Nanobody designs against a GIY-YIG domain-containing protein from the Patescibacteria group

Target sequence: MHPCLYVLKSLKNGRFYIGSTSDLERRLKEHFGNKSKYTRETGPYKIVFSQIYETLHEARRAEKWLKSLKDRSFIVRIIQSGRLEKKF

Starting nanobody (numbered sequentially, like the target): QVQLQESGGGLVEAGGSLRLSCLGSGLIASLYKMGWFRQAPGKEREFVASIWTRIGFTNYADSVKGRFTISRDNAKNTVYLQMSSLKPEDTAVYYCAGELRASRWVWGQGTQVTVSS

The two are predicted to dock like this:
């Protein structure tokens, strides 16, 4: 599977959640859960950014670094540009 | 090697609609996410919409939400961008893109969309 950094946005309160995984598909199923009893829309989260790395270690470093910034405006900027240019 | 070919661009009046197509060839199974970006003259390339190829989730830039729809036809290896309620601000070169490993992207050559007022 593809190691990646990802960012989710809460549909309820707009907060960003930053993570990394070796399998984004499985991780998103875990985050979103089963929606059959409610609306057909996605759960309280939507994915707004992802970026694939060569190794999970790199993705984990990217996650840790992005969390450490505590900088919402920077997260908005990478969502708009579609990439995070810092090396890990 | 993966190749992406856009089509469907052109000139359209404000309020009109246009459907862009992106045909993929080669090792398209290696693409985890496909999408559309656009670049207006003098501006940075910006995200428009994306679709995760296996799980089908979609994401849209706030500026196009509710007006544009991304979809895919896996049998035809094609991703579409249905654009409606077009505005002059949507004028740009639209690029189809696919994400590979190691933050690498495959890009199409771009197709011009011009929205006249």
């Amino acid at each position: 599977m593809h190691p990646c950094l990802y960012v989710l946005k809460s549909l309820k309160n707009g907060r960003f959640y930053i993570g990394s995984t070796s399998d984004l598909e499985r991780r998103l199923k875990e985050h979103f859960g089963n929606k059959s009893k409610y609306t057909r829309e996605t759960g309280p989260y939507k994915i707004v950014f992802s970026q694939i790395y060569e190794t999970l270690h790199e993705a984990r470093r990217a996650e840790k670094w992005l969390k450490s910034l505590k900088d919402r405006s920077f997260i908005v900027r990478i969502i708009q540009s579609g990439r995070l240019e810092k090396k890990f | 090697q993966v190749q992406l070919q856009e089509s469907g661009g052109g000139l359209v009046e404000a309020g009109g609609s246009l459907r862009l197509s992106c045909l993929g060839s080669g090792l398209i199974a290696s693409l985890y996410k496909m999408g559309w970006f656009r670049q207006a003259p003098g501006k940075e390339r910006e995200f428009v919409a994306s679709i995760w190829t296996r799980i089908g989730f979609t994401n849209y830039a706030d500026s196009v939400k509710g007006r544009f729809t991304i979809s895919r036809d896996n049998a035809k290896n094609t991703v579409y961008l249905q654009m409606s309620s077009l505005k002059p601000e949507d004028t740009a070169v639209y690029y189809c893109a696919g994400e590979l490993r190691a933050s690498r992207w495959v890009w199409g050559q771009g197709t011009q969309v011009t929205v006249s007022s």

All structures and binding outcomes here are predictions, and none has been tested by experiment.

1. Editing Ile28 to Val, Tyr32 to Val and Ser103 to Gly in the starting nanobody gives a far better predicted binder. In CDR1, position 28 makes no steady target contact with either side chain, while Val32 packs against target His2 and Ile52 as the larger tyrosine did. In CDR3, Gly103 gives up the serine's hydrogen bonds to target Gln51 and the Ile52 backbone and only grazes target Ile52 and Tyr53. Smaller residues may let the loops settle more comfortably, but the contacts do not explain the gain, and no edit can be credited alone. This design becomes the parent sequence.

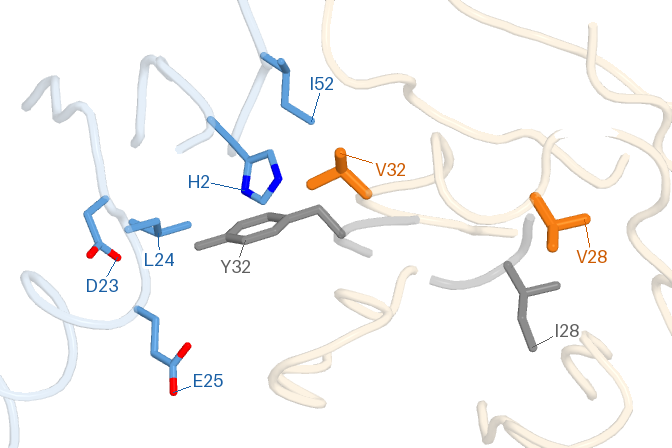
Tyr32 to Val and Ile28 to Val are shown with target His2, Leu24 and Ile52, with old side chains in gray, new ones in orange and target residues in blue. Dashes in these pictures mark polar contacts in a single prediction; a bond that most other predictions lack is treated as absent in the text.

2. Glu99 to Tyr, in CDR3, is predicted to be strongly deleterious. The parent's glutamate packs against target Ile52 and hydrogen-bonds to its backbone, whereas the variant cannot be placed on the target with confidence. A bulky, uncharged ring probably cannot reproduce the reach and hydrogen-bond geometry of the carboxylate at this strand. Glu99 stays.

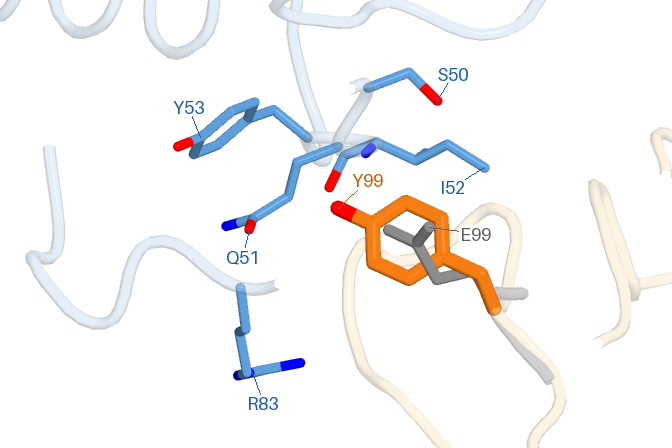
Glu99 to Tyr is overlaid on the parent pose beside target Gln51, Ile52 and Arg83.

3. With Lys33 to Leu in CDR1 and Ala102 to Gly in CDR3, the design ranks far lower. No reliable binding pose emerges. Lys33 hydrogen-bonds to target Ser50, including its backbone, which a leucine side chain cannot do, while Ala102 only brushes target Tyr53 and Glu54. Losing the lysine is the likelier cause, although glycine could also loosen CDR3. Neither edit is kept.

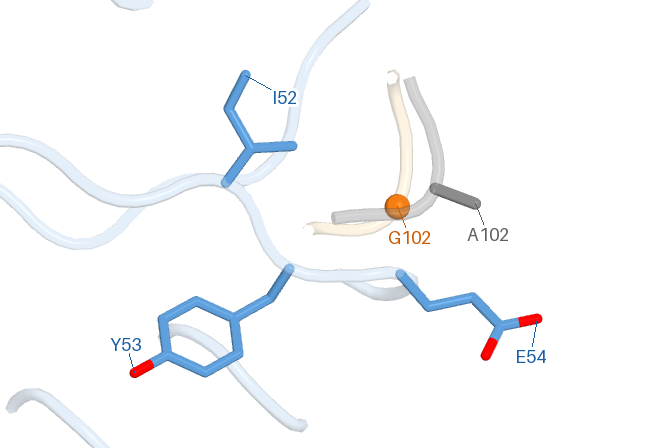
Ala102 to Gly is overlaid on the parent pose near target Tyr53 and Glu54.

4. Val32 to Leu, Lys33 to Ser and Asn59 to Thr together make a much poorer predicted binder, and the pose is again uncertain. In the parent, Val32 rests on target His2 and Ile52, Lys33 bonds to target Ser50, and Asn59 of CDR2 packs on target Val48 and hydrogen-bonds to its backbone. Serine and threonine are polar but may be too short to reach these strand residues. Their effects cannot be separated from that of the larger leucine, and the parent is unchanged.

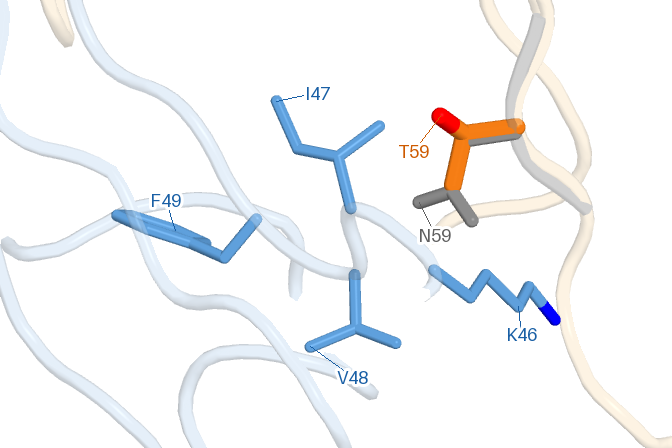
Asn59 to Thr is overlaid on the parent pose beside target Ile47, Val48 and Phe49.

5. The pair Leu31 to Ile and Trp105 to Leu is predicted to be beneficial. Position 31 in CDR1 has no steady target contact before or after, and Leu105 in CDR3 packs against target Arg83 as the tryptophan did. Elsewhere, binder Glu99 gains a salt bridge to Arg83, and binder Phe57 gains packing on target Glu25. Removing the large indole may let the arginine meet the glutamate, though a contribution from Ile31 cannot be excluded. Both edits enter the parent sequence.

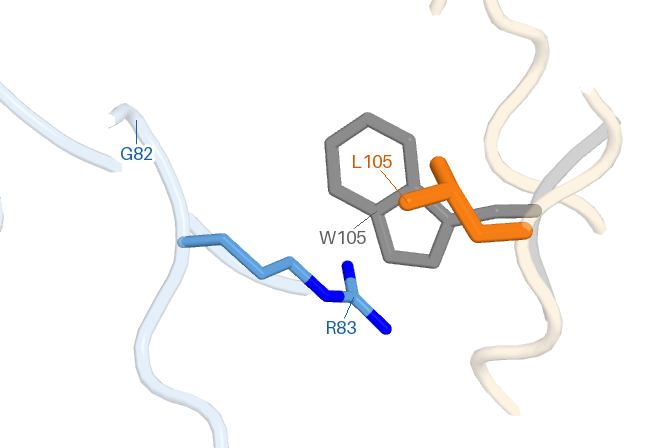
Trp105 to Leu is shown with target Gly82 and Arg83.

6. Three CDR3 edits, Leu100 to Tyr, Arg101 to Tyr and Leu105 to Phe, rank the design far below the parent. Tyr100 still makes only marginal contact with target Ile52, Tyr101 packs on target His2 as the arginine did, and Phe105 stays against target Arg83. These unchanged contacts do not account for the drop. The added rings may crowd the loop or shift its preferred shape, and all are discarded.

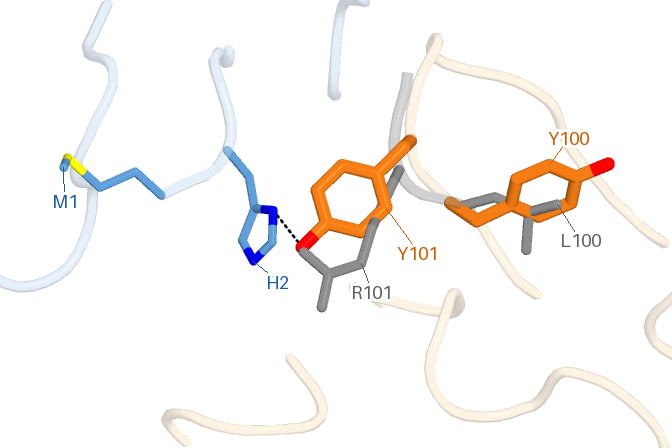
Arg101 to Tyr and Leu100 to Tyr are shown near target Met1 and His2.

7. Combining Ile55 to Val and Asn59 to Trp in CDR2 with Arg101 to Gly in CDR3 yields a poorer predicted binder. Val55 still packs on target Glu25. Trp59 spreads over target Ile47, Val48 and Ser50 but lacks the asparagine's hydrogen bond to the Val48 backbone, and Gly101 is left with only a light touch on target His2, Ile52 and Tyr53. Binder Phe37 also loses its packing on target Gly82, as does binder Trp52 on target Ser50. The wider footprint at position 59 apparently does not offset these losses, so the parent stands.

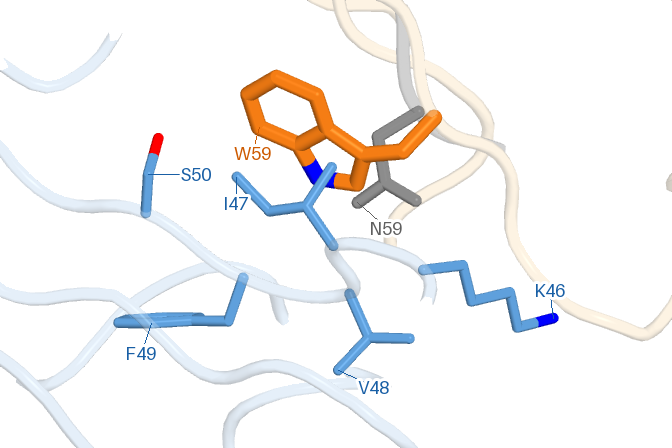
Asn59 to Trp is shown against target Ile47, Val48 and Ser50.

8. Val32 to Ser, Trp52 to Ser and Glu99 to Ile are together predicted to be highly deleterious, leaving no dependable model of the complex. In the parent, Trp52 of CDR2 packs against target His2, Cys4, Leu24, Ser50 and Ile52 and hydrogen-bonds to Ser50. Serine cannot fill that space, and at position 32 it offers less nonpolar surface to target His2 and Ile52. Ile99 can form neither the hydrogen bond to the target Ile52 backbone nor the salt bridge to target Arg83. Any of these changes could be responsible, and none is retained.

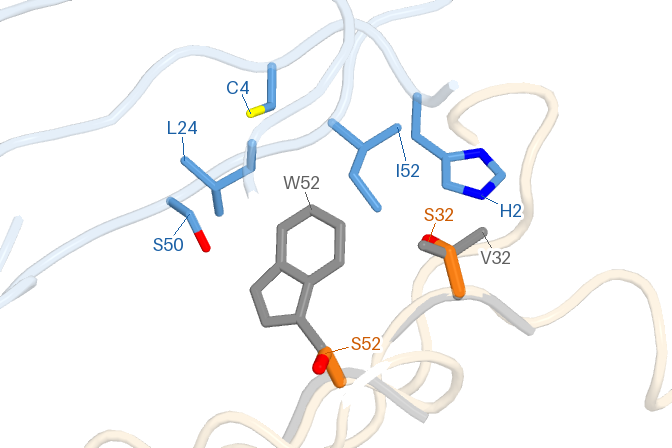
Trp52 to Ser and Val32 to Ser are overlaid on the parent pose among target His2, Cys4, Leu24, Ser50 and Ile52.

9. Leu105 to Met is predicted to be neutral. Methionine packs against target Arg83 just as leucine does, which suggests that either medium-sized nonpolar side chain suits this CDR3 contact. With nothing gained, the parent keeps Leu105.

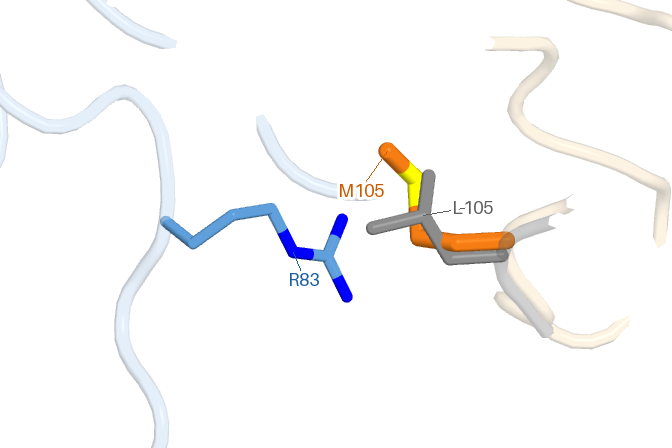
Leu105 to Met is shown beside target Arg83.

10. The single edit Ile55 to Arg ranks far lower. Arg55 preserves the packing on helical target Glu25 and adds a salt bridge to it, but also brings a positive charge close to target Lys29. Meanwhile, binder Trp52 loses its packing on target Cys4 and Ser50 and its hydrogen bond to Ser50. Charge repulsion and the disturbed tryptophan probably outweigh the new ion pair. Ile55 remains.

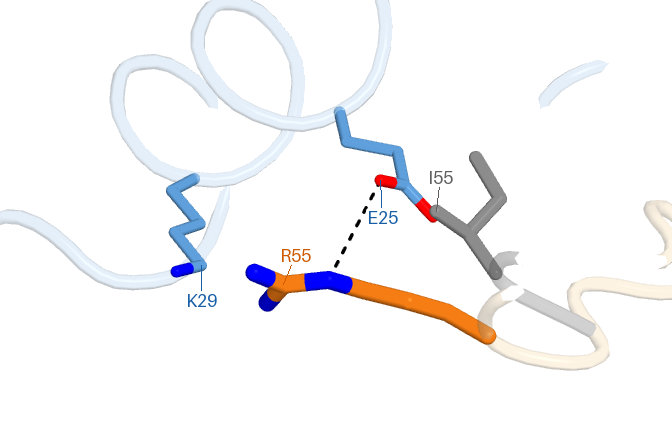
Ile55 to Arg is shown with target Glu25 and Lys29.

11. Asn59 to Arg produces a poorer predicted binder. The arginine keeps both the packing on target Val48 and the hydrogen bond to its backbone. However, binder Trp52 no longer packs on or bonds to target Ser50, and binder Phe57 comes away from target Glu25. The longer side chain may reach the same partner only by shifting the rest of CDR2. The edit is dropped.

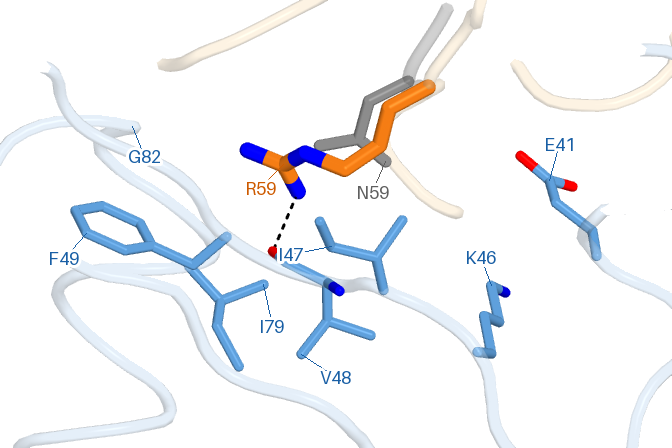
Asn59 to Arg is shown near target Lys46, Ile47, Val48 and Phe49.

12. Gly103 to Gln is predicted to be strongly deleterious. In the current parent, the Gly103 backbone hydrogen-bonds to target Arg83, whereas Gln103 loses that bond and packs on target Tyr53. Glycine may permit a CDR3 conformation that a side chain hinders, which would also fit the gain in design 1, where Ser103 was among the residues replaced. Gly103 is retained.

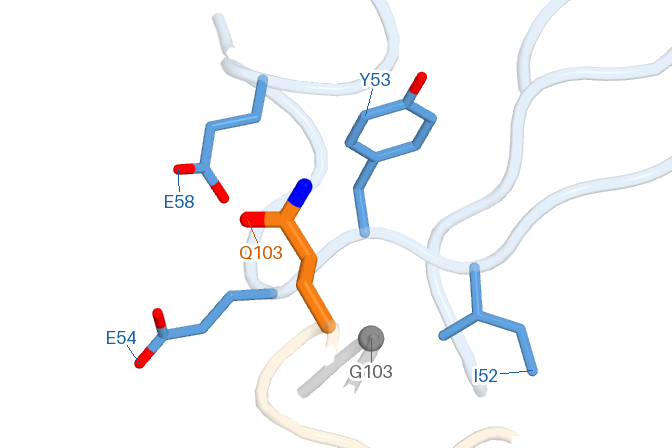
Gly103 to Gln is shown with target Ile52, Tyr53 and Glu54.

13. The design carrying Lys33 to Arg, Asn59 to Phe and Leu100 to Arg ranks far lower. Arg33 maintains the hydrogen bonds to target Ser50, and Arg100 remains at the fringe of target Ile52. Phe59 trades the packing and backbone bond at target Val48 for packing on target Ile47. Binder Arg54 gains a salt bridge to target Glu25, and binder Ala102 gains a backbone hydrogen bond with target Glu54, but binder Trp52 loses its hold on target Cys4 and Ser50. As in design 10, new polar contacts do not seem to compensate for disturbing the tryptophan. The parent is unchanged.

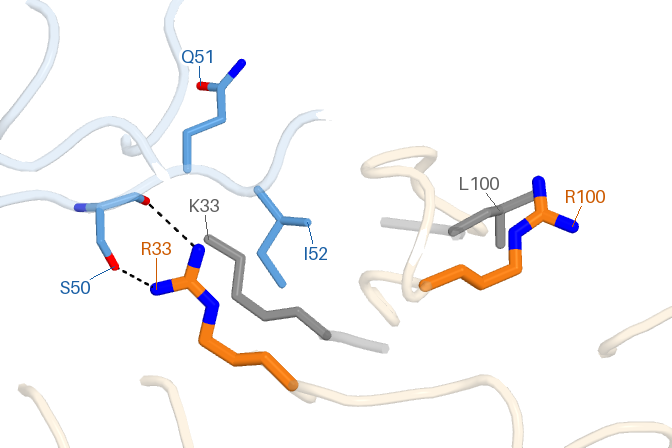
Lys33 to Arg and Leu100 to Arg are shown with target Ser50, Gln51 and Ile52.

14. Lys33 to Thr with Glu99 to Val gives a much poorer predicted binder, whose position on the target is uncertain. Both edits replace a long, charged side chain with a short, branched one. Threonine probably falls short of the lysine's partner, target Ser50, and valine cannot supply the glutamate's bonds to the target Ile52 backbone and Arg83. Neither is carried forward.

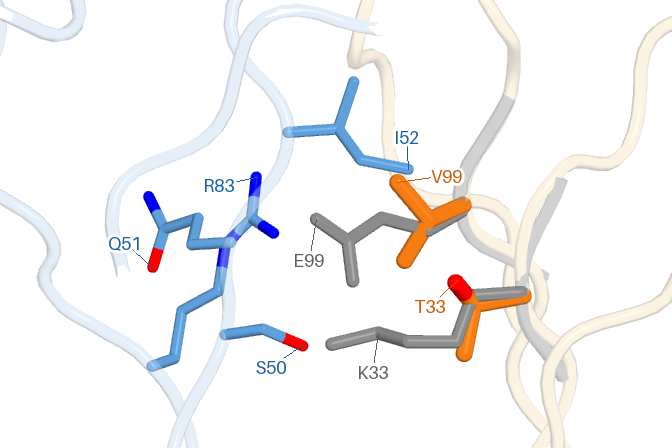
Glu99 to Val and Lys33 to Thr are overlaid on the parent pose near target Ser50, Ile52 and Arg83.

15. Ala102 to Ser is predicted to be beneficial. The alanine lightly touches target Tyr53 and Glu54, and the serine only Glu54, so no new contact explains the improvement. A small polar residue may simply suit this edge of the interface, next to an acidic target residue. Ser102 joins the parent sequence.

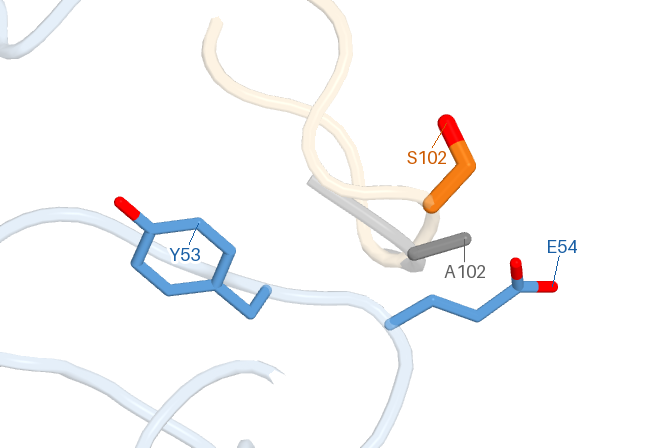
Ala102 to Ser is shown beside target Tyr53 and Glu54.

16. Asn59 to Asp, Glu99 to Asp and Leu105 to Asn together rank far below the parent. Asp59 cannot donate a side-chain hydrogen bond to the target Val48 backbone and only skims target Ile47, Val48 and Phe49. The shorter Asp99 keeps the salt bridge to target Arg83 but loses the packing on target Gln51 and Ile52 and the bond to the Ile52 backbone. Asn105 hardly contacts Arg83. The hydrogen bonds from binder Trp52 to target Ser50 and from binder Gly103 to target Arg83 also disappear. These modest chemical changes seem to loosen the interface throughout, and all are rejected.

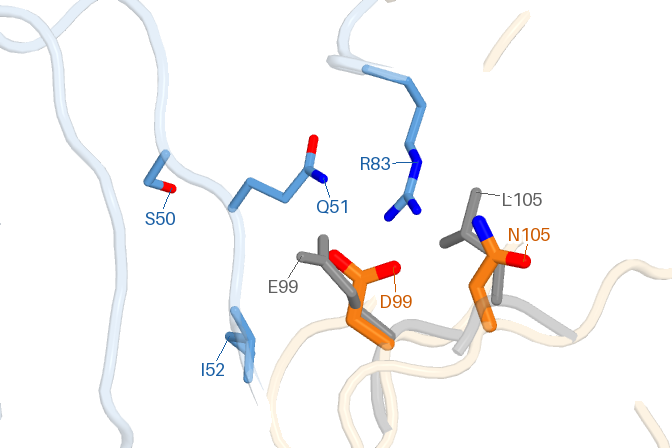
Glu99 to Asp and Leu105 to Asn are shown with target Gln51, Ile52 and Arg83.

17. Asn59 to Pro with Ser102 to Pro is predicted to be severely deleterious, and no convincing pose is found. Pro59 has no donor to replace the asparagine's hydrogen bond to the target Val48 backbone. Ser102 only grazes target Glu54, but proline there could constrain CDR3. Either substitution might distort the nanobody backbone, and neither is kept.

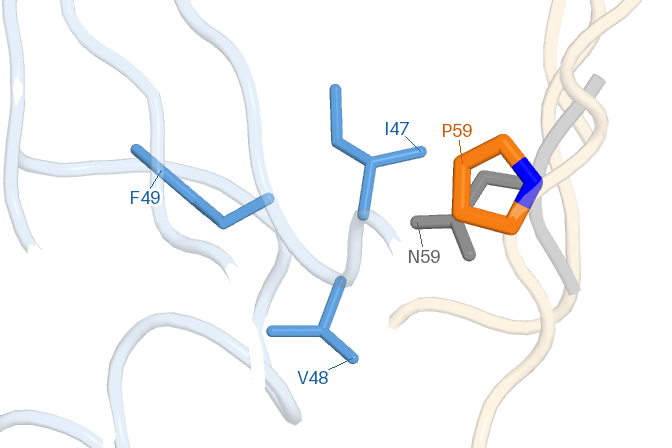
Asn59 to Pro is overlaid on the parent pose beside target Ile47, Val48 and Phe49.

The best overall is design 15, which carries Val28, Ile31, Val32, Ser102, Gly103 and Leu105. It is a far better predicted binder than the starting nanobody, and its interface is modelled with confidence.

Final sequence: QVQLQESGGGLVEAGGSLRLSCLGSGLVASIVKMGWFRQAPGKEREFVASIWTRIGFTNYADSVKGRFTISRDNAKNTVYLQMSSLKPEDTAVYYCAGELRSGRLVWGQGTQVTVSS

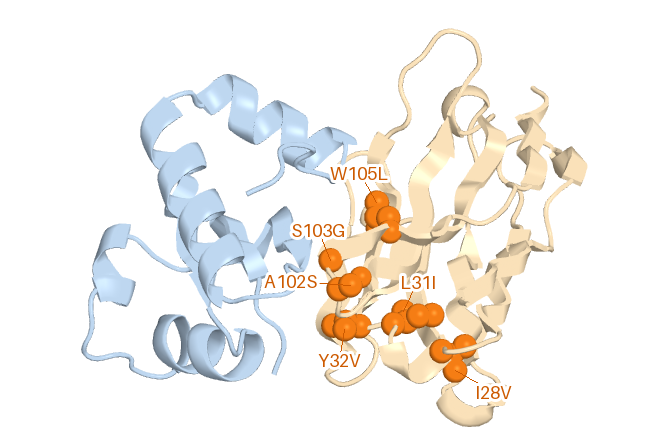
The final complex is shown with the target in pale blue, the binder in pale orange and the side chains that differ from the start as orange spheres.

The predictions favor a binder that meets the target strand from Val48 to Ile52 with polar side chains of the right length. Asn59 bonds to target Val48, Lys33 to target Ser50, and Glu99 to target Ile52 and Arg83. Every design that alters one of these ranks lower, although only positions 59 and 99 are edited in isolation. Binder Trp52 supplies a large aromatic surface against target Cys4, Leu24, Ser50 and Ile52, with Val32 on target His2 and Ile52, and Arg101 also on His2. Nonpolar Ile55 and Phe57 rest on helical target Glu25 and Leu28, while framework Phe37 and Phe47 pack on target Gly82 and framework Asp62 pairs with target Lys46.

In CDR3, the predictions favor serine at 102, glycine at 103 for its backbone bond to target Arg83, and leucine or methionine at 105 against the same arginine. They disfavor clustered aromatic rings in CDR3, a long positive side chain at 55 near target Lys29, and edits that gain a contact elsewhere while pulling binder Trp52 away from target Ser50.